Q: The target is a TetR family transcriptional regulator from Paracoccaceae, and the chain shown may be only one domain of it. The binder is a 68-residue minibinder.
Target sequence: MSRPRSVPDAKVMSVVRKLLASGGERAASFAAVSQAAGLAGSSLVQRYGSRQGMVRAALVDGWSDLMARTEAAAGAAPRGAKGGTGFLKQLERGGGDLIALLAPRQRDPALRDLAEGWRARVEAELALRIGTGEGQKPARARDAATLAFAAWLGRLLWQQAGPGGATGLKLKTIVRGRG
Starting design: MDYVAELRRILREKGATPEEEKFLTGLFRRILRKQKDPAIIQQILDPARESKGSVSNVLVRLDEHLDA

Co-folded model of the target and the binder:
């Protein structure tokens, strides 16, 4: 007789992603997830099929969560030219380990599609804001958004390097762009 | 059919600002100079298939056709 789902899938997925972030793919065993989520290992097998299936489900859920947080950040940030910094700042506050989400896409076309969809959305939000600024041409705004996204990712990567590792690259500089 | 007027109507329904509307219709006119296939143009104009219909999703769709 199957038990009711007293631990929601979203909670399990969050636990898996936390283990991935702290200890890599090998840290997200059924045993570790069972202990951290309070769900029997047999229930994890029933829900996800395999450890690899569970990890993949957590990564898919992670991209869904990141997209939702991206949409929330976009809604909270000003719509005009001054809103790009606010948008990125809001998106950064959501947390999560973006590098842990990105790395597996090399081996999984569905994760690659999710990552590309997310990139396209972030670039569009930046381009709309940059493109509504005085003197901005649409082609330049789109190029600036592409560059801003790439620079923003670089900034995020090096913020994880510890106290002396940050690039010093400010969000205002990323959004405004300097030639 | 006046595709630019149709896009403008869609953007107004999504709550686009006048500045966003100008930006996006400008990009769409560039697409229309090269793309003549009505089926592809309608795929751009039917953002309901994409998601909840945010203004930025219109730009995502346009970008797919600007360099393709």
């Amino acid at each position: 007789m199957s038990r009711p789902r007293s631990v929601p899938d979203a909670k399990v997925m969050s636990v898996v992603r936390k283990l991935l972030a702290s200890g890599g793919e090998r840290a997200a065993s059924f045993a570790a997830v069972s202990q951290a989520a309070g769900l029997a290992g047999s229930s994890l097998v029933q829900r996800y099929g395999s450890r690899q299936g569970m990890v993949r489900a957590a990564l898919v859920d992670g991209w869904s969560d990141l997209m939702a947080r991206t949409e929330a950040a976009a809604g909270a940030a000003p719509r005009g030219a001054k809103g790009g910094t606010g948008f990125l700042k809001q998106l950064e506050r959501g947390g999560g380990d973006l590098i842990a989400l990105l790395a597996p896409r090399q081996r999984d076309p569905a994760l690659r599609d999710l990552a590309e969809g997310w990139r396209a959305r972030v670039e569009a939000e930046l381009a709309l804001r940059i493109g509504t600024g005085e003197g901005q041409k649409p082609a330049r705004a789109r190029d600036a958004a592409t560059l801003a996204f790439a620079a923003w990712l670089g900034r995020l990567l090096w913020q994880q390097a510890g106290p002396g590792g940050a690039t010093g690259l400010k969000l205002k500089t990323i959004v405004r762009g300097r030639g | 059919m006046d595709y630019v007027a149709e896009l403008r109507r869609i953007l107004r329904e999504k709550g686009a600002t006048p500045e966003e509307e100008k930006f996006l219709t400008g990009l769409f006119r560039r697409i229309l100079r090269k793309q003549k296939d009505p089926a592809i143009i309608q795929q751009i104009l039917d953002p309901a298939r994409e998601s909840k219909g945010s203004v930025s999703n219109v730009l995502v769709r346009l970008d797919e056709h600007l360099d393709a």
What is this target, and where does the binder sit on it?

A: TetR family proteins are typically DNA-binding repressors that respond to small molecules. The modelled site is mostly helical. Its greasy part is formed by target residues Ala124, Ala127, Leu128, Pro138 and Ala141, alongside Gly131 and Thr132. Charged residues surround it: Arg121, Glu125 and Arg142 on helices, and Arg79 on a loop.

Two binder helices do most of the work. On helix 2, Phe23 reaches into the greasy part, with Leu24 and Leu27 beside it, while Glu20 pairs with target Arg79. On helix 4, Val55, Leu59 and Val60 add nonpolar contacts, Ser56 hydrogen-bonds to target Arg121 and Glu125, and Asp63 pairs with target Arg142, as does Asp67 just beyond the helix. Everything here, structures and outcomes alike, comes from computation; no experiment has checked any of it.

Q: The first edit is Val55Leu, on binder helix 4. Val55 rests against target Leu128. What does the longer side chain do?

A: Predicted affinity is higher, so Val55Leu is carried forward into the baseline. Leu55 still meets target Leu128, and nearby Glu20 and Leu59 gain contacts with target Thr132 and Ala127. A likely reason is that leucine offers more nonpolar surface to a nonpolar neighbor.

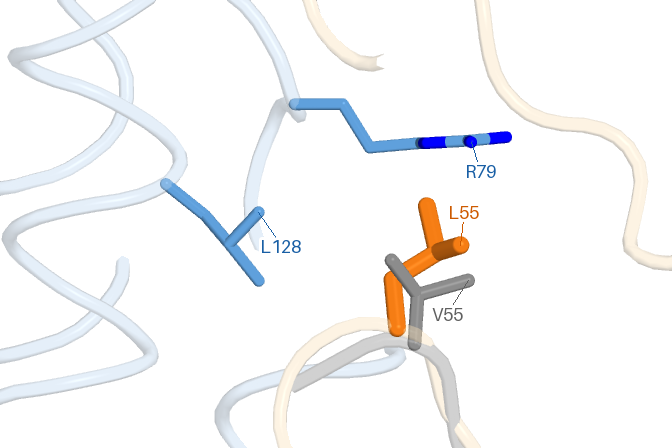
Val55Leu on the binder, with the old side chain gray, the new one orange, and target Arg79 and Leu128 blue. Here and below, any dashes link polar atoms that lie close in one sampled model; the description keeps to bonds found in a majority of the models.

Q: Next comes Phe23Tyr/Asn57Asp. Phe23 touches target Ala127, Leu128, Gly131, Pro138 and Ala141; Asn57, on helix 4, only grazes target Arg121. How does the pair fare?

A: It is predicted to bind much more weakly, and the baseline stays as it is. The model settles on no reliable placement, so new contacts can't be read. Tyrosine's added polar group may suit these nonpolar surroundings poorly, but the two edits came together and the blame can't be divided.

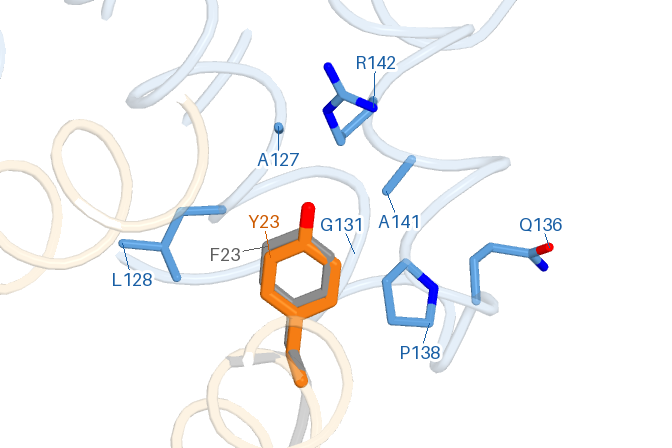
Phe23Tyr on the binder, shown with target residues including Ala127, Leu128, Pro138 and Ala141.

Q: What about Ala16Trp/Val60Met? Ala16 sits in a loop at the edge of target Arg79, and Val60 lies against target Ala120.

A: The pair is expected to hurt badly, and it is not kept. Again there is no dependable pose to explain why. Both new side chains are larger than the old ones, so crowding is possible, at either position or both.

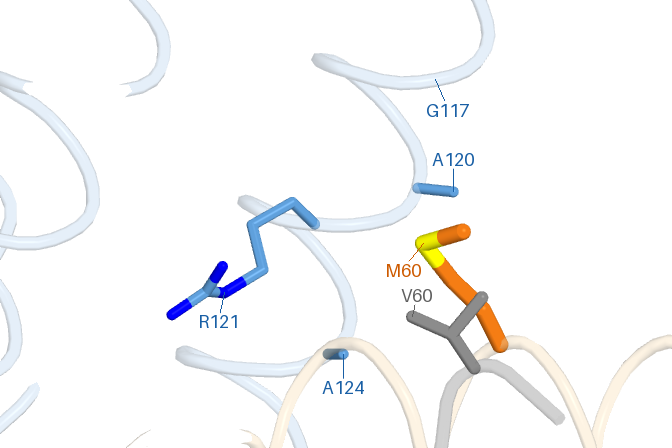
Val60Met on the binder, laid onto the earlier design's pose, near target Ala120, Arg121 and Ala124.

Q: The next design is Phe23Met/Arg30Lys. Phe23 has the same greasy contacts as before, and Arg30, further along helix 2, lies at the margin of target Ala139.

A: Predicted affinity is lower, though the drop is smaller than for the previous two designs. The baseline is unchanged. Met23 keeps most of its predecessor's contacts but loses target Ala127, and Lys30 holds no steady contact. Glu19, Glu20 and Leu55 also lose contacts. Methionine is nonpolar but lacks the aromatic ring, which may matter here; Arg30Lys could contribute too.

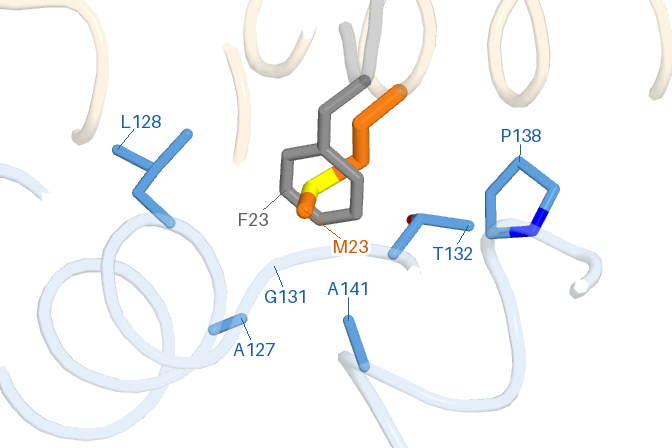
Phe23Met on the binder, with target Ala127, Leu128, Gly131, Thr132, Pro138 and Ala141.

Q: Now two helix 4 edits, Leu59Ala/Leu66Glu. Leu59 touches target Ala124, Ala127 and Leu128, while Leu66 lies along target Arg142.

A: This design is predicted to bind far more weakly, so neither edit is kept. Ala59 retains only target Leu128, and Leu55 loses its contact there. Glu66 does form a salt bridge with target Arg142, yet that does not rescue the design. The smaller nonpolar surface at 59 is one plausible cause, but the edits are not separated.

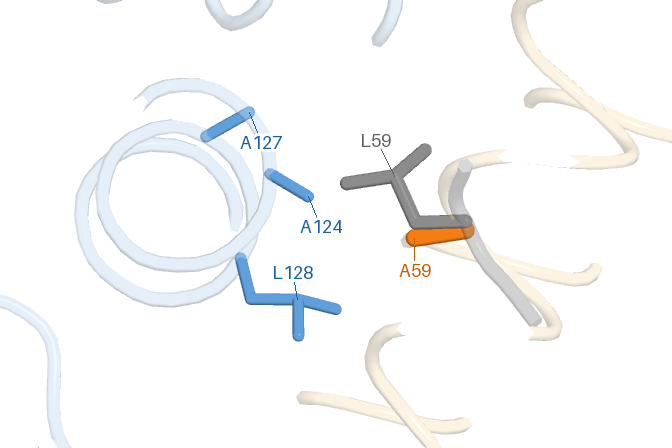
Leu59Ala on the binder, with target Ala124, Ala127 and Leu128.

Q: Suppose the edits are Leu27Met/Leu59Met. Leu27 touches target Pro138 and Arg142, and Leu59 has the three contacts just described.

A: They are expected to hurt, and by a wide margin; the baseline stands. Met27 keeps target Pro138 but loses Arg142, and Met59 keeps Ala124 and Leu128 but loses Ala127. Leu55 also loses target Leu128. These modest losses don't clearly account for so large a drop, nor show which methionine matters more.

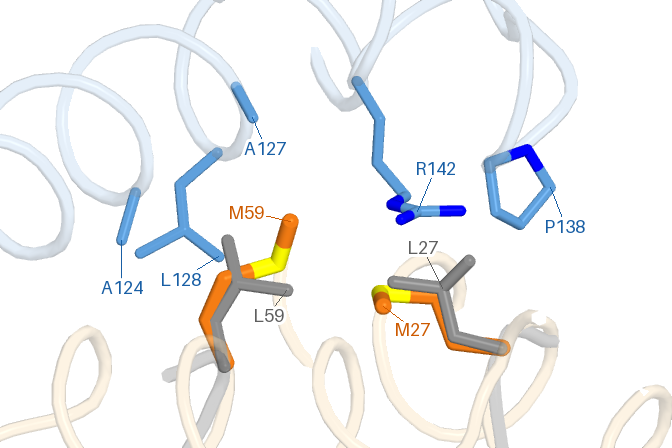
Leu27Met and Leu59Met on the binder, with target Ala124, Ala127, Leu128, Pro138 and Arg142.

Q: Leu59Met returns, this time with a different partner: Thr25Val/Leu59Met. Thr25 is on helix 2 and has no steady target contact. What happens?

A: The design is predicted to bind more tightly, and both edits join the baseline. Met59 touches target Ala124, Ala127 and Arg142, while Val25 still makes no steady contact. Methionine's long nonpolar side chain appears to be accepted at 59, which shifts suspicion for the previous design toward Leu27Met without proving it. How much Thr25Val contributes is unknown.

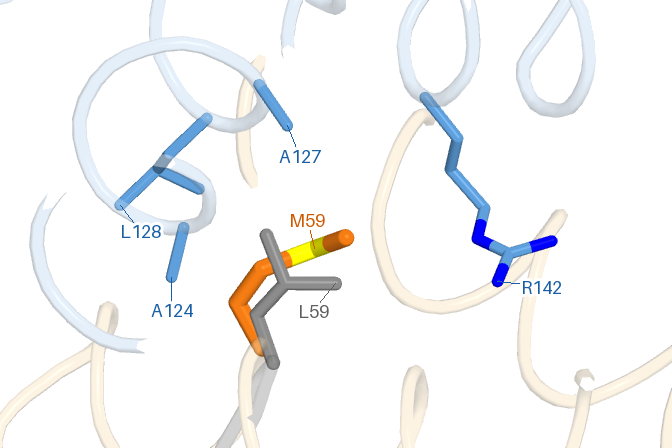
Leu59Met on the binder, with target Ala124, Ala127, Leu128 and Arg142.

Q: Ser54Ala/Asp63Ser comes next. Ser54, in a loop, brushes target Arg121, and Asp63 forms a salt bridge with target Arg142.

A: Predicted affinity is essentially unchanged, so the baseline keeps Ser54 and Asp63. Ala54 lies at the fringe of target Arg121 and Glu125, and Ser63 is left with only a slight contact to Arg142. Losing the charge pair might be expected to cost something; perhaps Asp67, which also pairs with target Arg142, compensates.

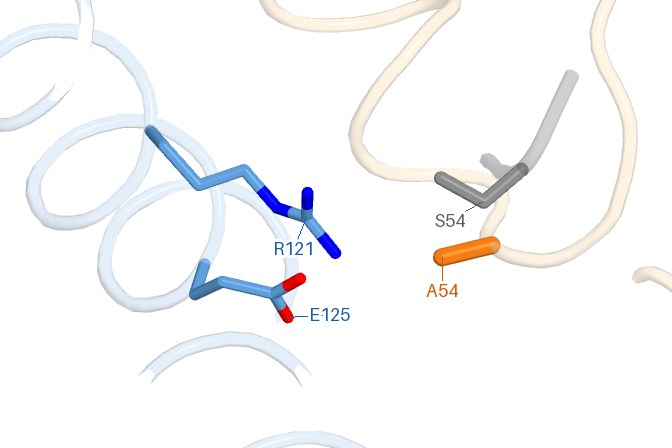
Ser54Ala on the binder, with target Arg121 and Glu125.

Q: Phe23Trp is tried on its own. Phe23 still has its five greasy contacts. Does a bigger aromatic ring change the picture?

A: It is predicted to bind much more weakly, and Phe23 stays. Here the outcome belongs to one edit. Curiously, Trp23 keeps all five contacts, adds target Thr132, and hydrogen-bonds to the backbone of target Gln136. Glu19 and Leu27 each lose a contact, but the contact list as a whole doesn't explain the result. The extra bulk may simply fit poorly.

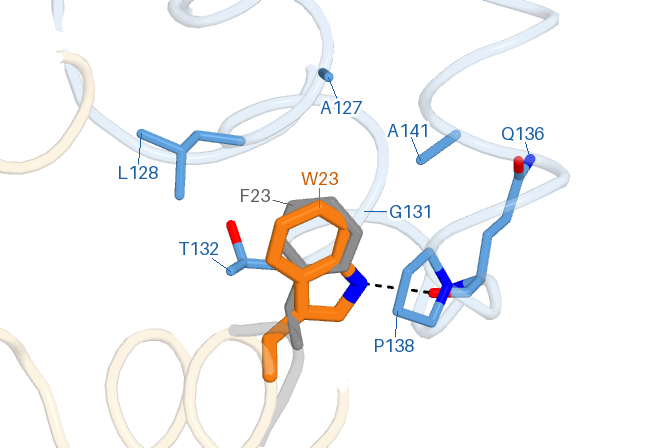
Phe23Trp on the binder, with target residues including Ala127, Leu128, Thr132, Gln136 and Pro138.

Q: Then there is Leu7Phe/Ser56Trp. Leu7, on helix 1, has no steady target contact; Ser56 hydrogen-bonds to target Arg121 and Glu125 and lies against both.

A: Predicted affinity is higher, and both edits are carried forward. Trp56 gives up the hydrogen bonds but still lies against target Arg121 and Glu125. Arg30 gains target Ala139, while Leu27 and Met59 lose Arg142. A broad aromatic surface may suit the long arginine side chain, though Leu7Phe, still without steady contact, could also play a part.

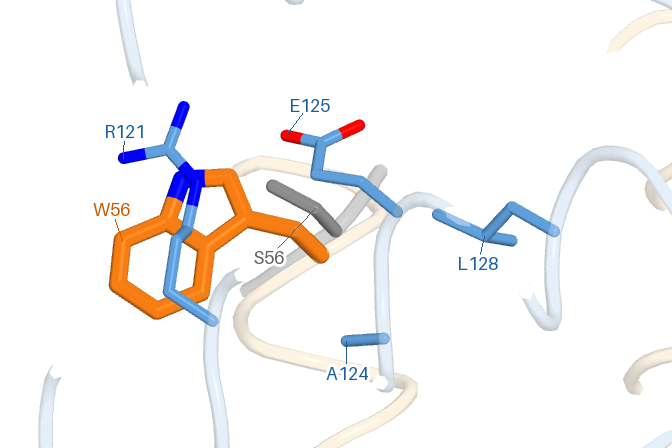
Ser56Trp on the binder, with target Arg121, Ala124, Glu125 and Leu128.

Q: What follows from Gly26Trp/Asp63Gln? Gly26, on helix 2, skims target Pro138, and Asp63 again pairs with target Arg142.

A: The pair is expected to hurt severely, and the baseline remains. Trp26 now rests against target Pro138, Gln63 touches Arg142 without a charge pair, and Arg30 loses Ala139. Since Asp63Ser was tolerated alongside Ser54Ala, the large tryptophan replacing glycine is the likelier problem, though this is only an inference.

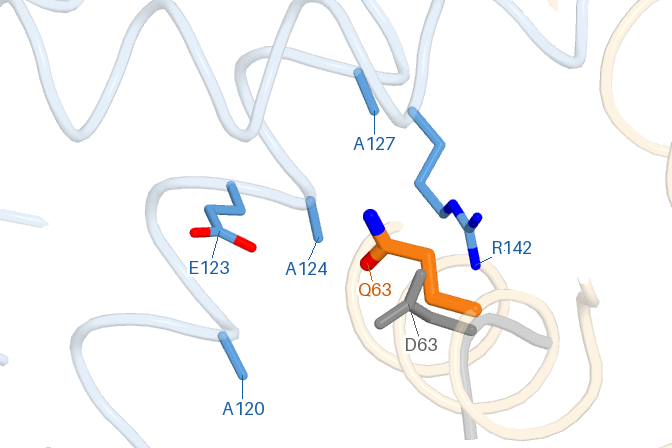
Asp63Gln on the binder, with target Ala120, Glu123, Ala124, Ala127 and Arg142.

Q: Leu55Ala is another single edit. Leu55 sits against target Leu128. What does trimming it do?

A: It is predicted to bind far more weakly, so Leu55 is retained. The model finds no trustworthy pose, and no new contacts can be described. The likely reason is lost nonpolar surface facing target Leu128, in keeping with the earlier gain from valine to leucine.

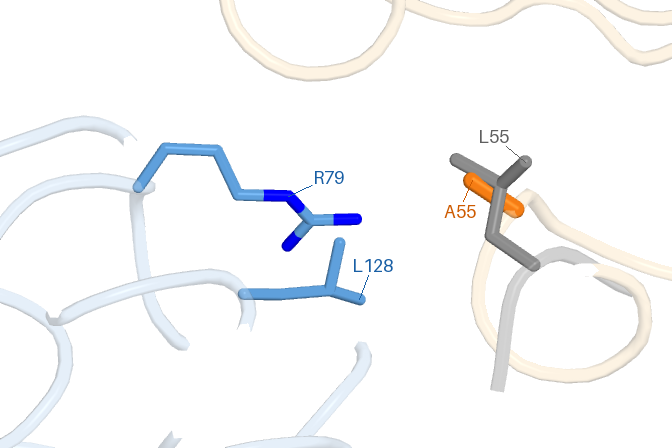
Leu55Ala on the binder, with target Arg79 and Leu128.

Q: And Glu20Thr/Val60Tyr? Glu20 forms a salt bridge with target Arg79 and touches Thr132; Val60 lies against target Ala120.

A: Predicted affinity is much lower, and neither edit is kept. No firm pose emerges. Threonine cannot supply the negative charge that faces target Arg79, which may be part of the cause. The larger, more polar tyrosine at 60 may be another.

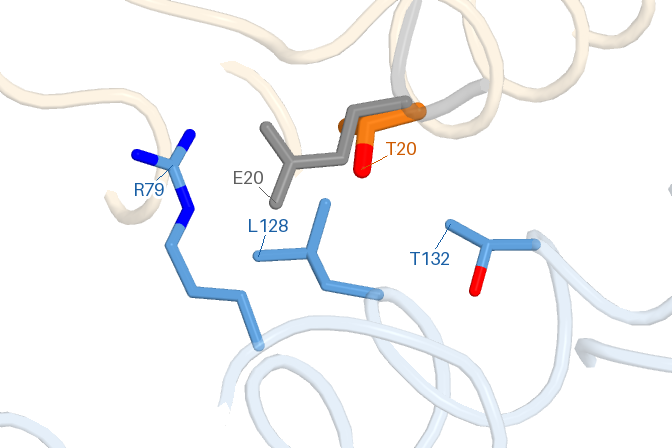
Glu20Thr on the binder, laid onto the earlier design's pose, with target Arg79, Leu128 and Thr132.

Q: The next design is Glu19Ser/Phe23Lys. Glu19 touches target Thr132, and Phe23 occupies the greasy patch.

A: Together they are expected to hurt greatly, and the baseline is untouched. The placement is again unresolved. A charged lysine amid nonpolar target residues is a probable source of trouble, although Glu19Ser is not tested apart from it.

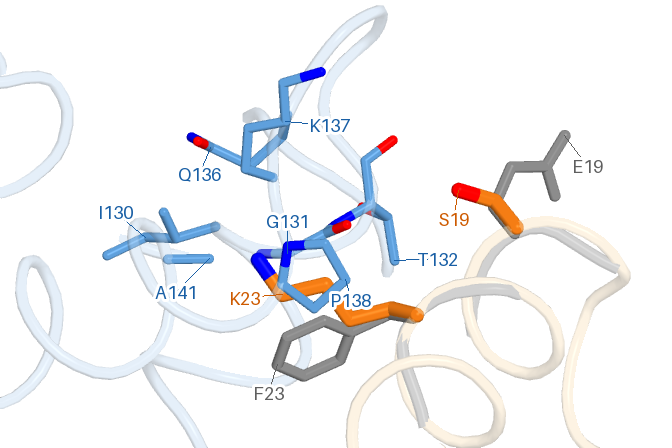
Glu19Ser and Phe23Lys on the binder, laid onto the earlier design's pose, with target residues including Gly131, Thr132, Pro138 and Ala141.

Q: Consider Thr17Glu/Glu19Asp. Thr17 is a loop residue at the edge of target Arg79, and Glu19 touches target Thr132.

A: This design is predicted to bind more weakly, though not drastically so, and it is set aside. Yet Glu17 forms a new salt bridge with target Arg79, and Asp19 keeps its contact with Thr132. The contacts don't explain the loss; perhaps a second acid adds little where Glu20 already pairs with Arg79.

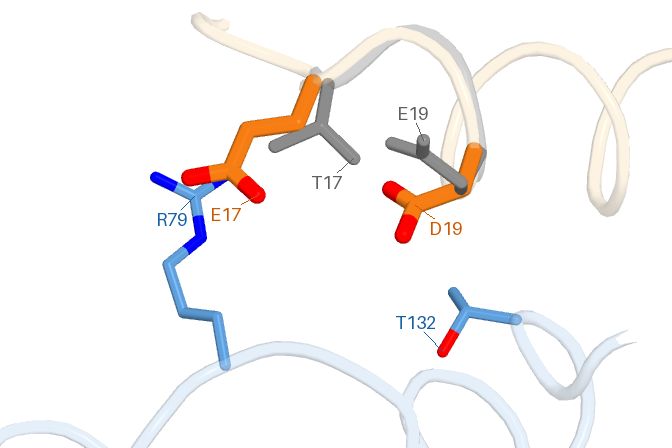
Thr17Glu and Glu19Asp on the binder, with target Arg79 and Thr132.

Q: Last is Arg30Val/Leu66Glu. Arg30 rests against target Ala139, and Leu66 against target Arg142.

A: It is expected to hurt strongly, and the baseline holds. Val30 loses steady contact, plausibly because it is shorter than arginine. Glu66 pairs with target Arg142, just as it did beside Leu59Ala, and again the new charge pair doesn't bring a gain. The share owed to each edit remains open.

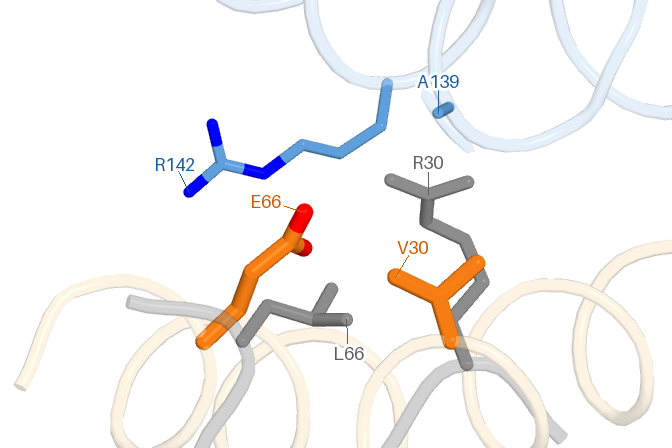
Arg30Val and Leu66Glu on the binder, with target Ala139 and Arg142.

Q: Which design is the overall best?

A: It is the baseline as it stands after Leu7Phe/Ser56Trp. It carries Val55Leu, Thr25Val, Leu59Met, Leu7Phe and Ser56Trp, and its predicted affinity is far higher than the starting design's.
Final design: MDYVAEFRRILREKGATPEEEKFLVGLFRRILRKQKDPAIIQQILDPARESKGSLWNVMVRLDEHLDA

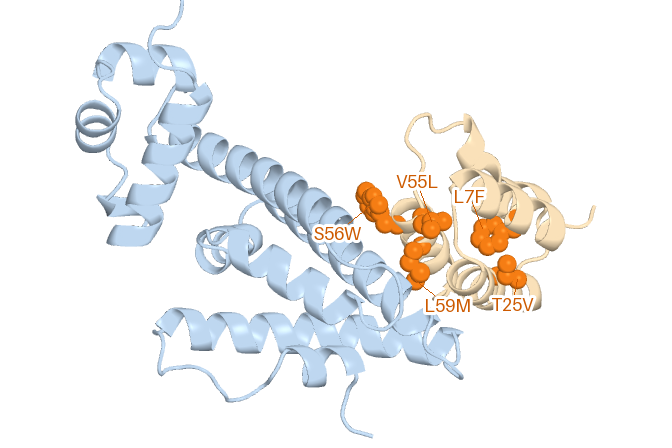
The whole final complex, with the target pale blue, the binder pale orange, and the side chains that differ from the start as orange spheres.

Q: So what does this target want from a binder?

A: The predictions favor a nonpolar core with charges at its edges. At binder position 23, phenylalanine is the best of everything tried: tryptophan fails by itself, while tyrosine, methionine and lysine fail in company. Position 55 wants a full-sized nonpolar side chain, with leucine ahead of valine and alanine far behind. Position 59 accepts methionine, and leucine served there before it; alanine appears in a design that does much worse. Leu27 and Val60 look best left alone, though their edits were never isolated.

Around that core, the predictions favor an acid at 20 facing target Arg79 and a broad aromatic at 56 beside target Arg121 and Glu125, each with the doubt that comes from paired edits. Asp63 pairs with target Arg142 but seems replaceable, since serine costs nothing noticeable there. Keeping Arg30 and Leu66 is the safer choice.

What to avoid is polarity or excess bulk at position 23, shrinking position 55, and probably a large side chain at Gly26. Nor is a new contact a gain in itself: Phe23Trp and Thr17Glu/Glu19Asp both add contacts, and both are predicted to bind more weakly.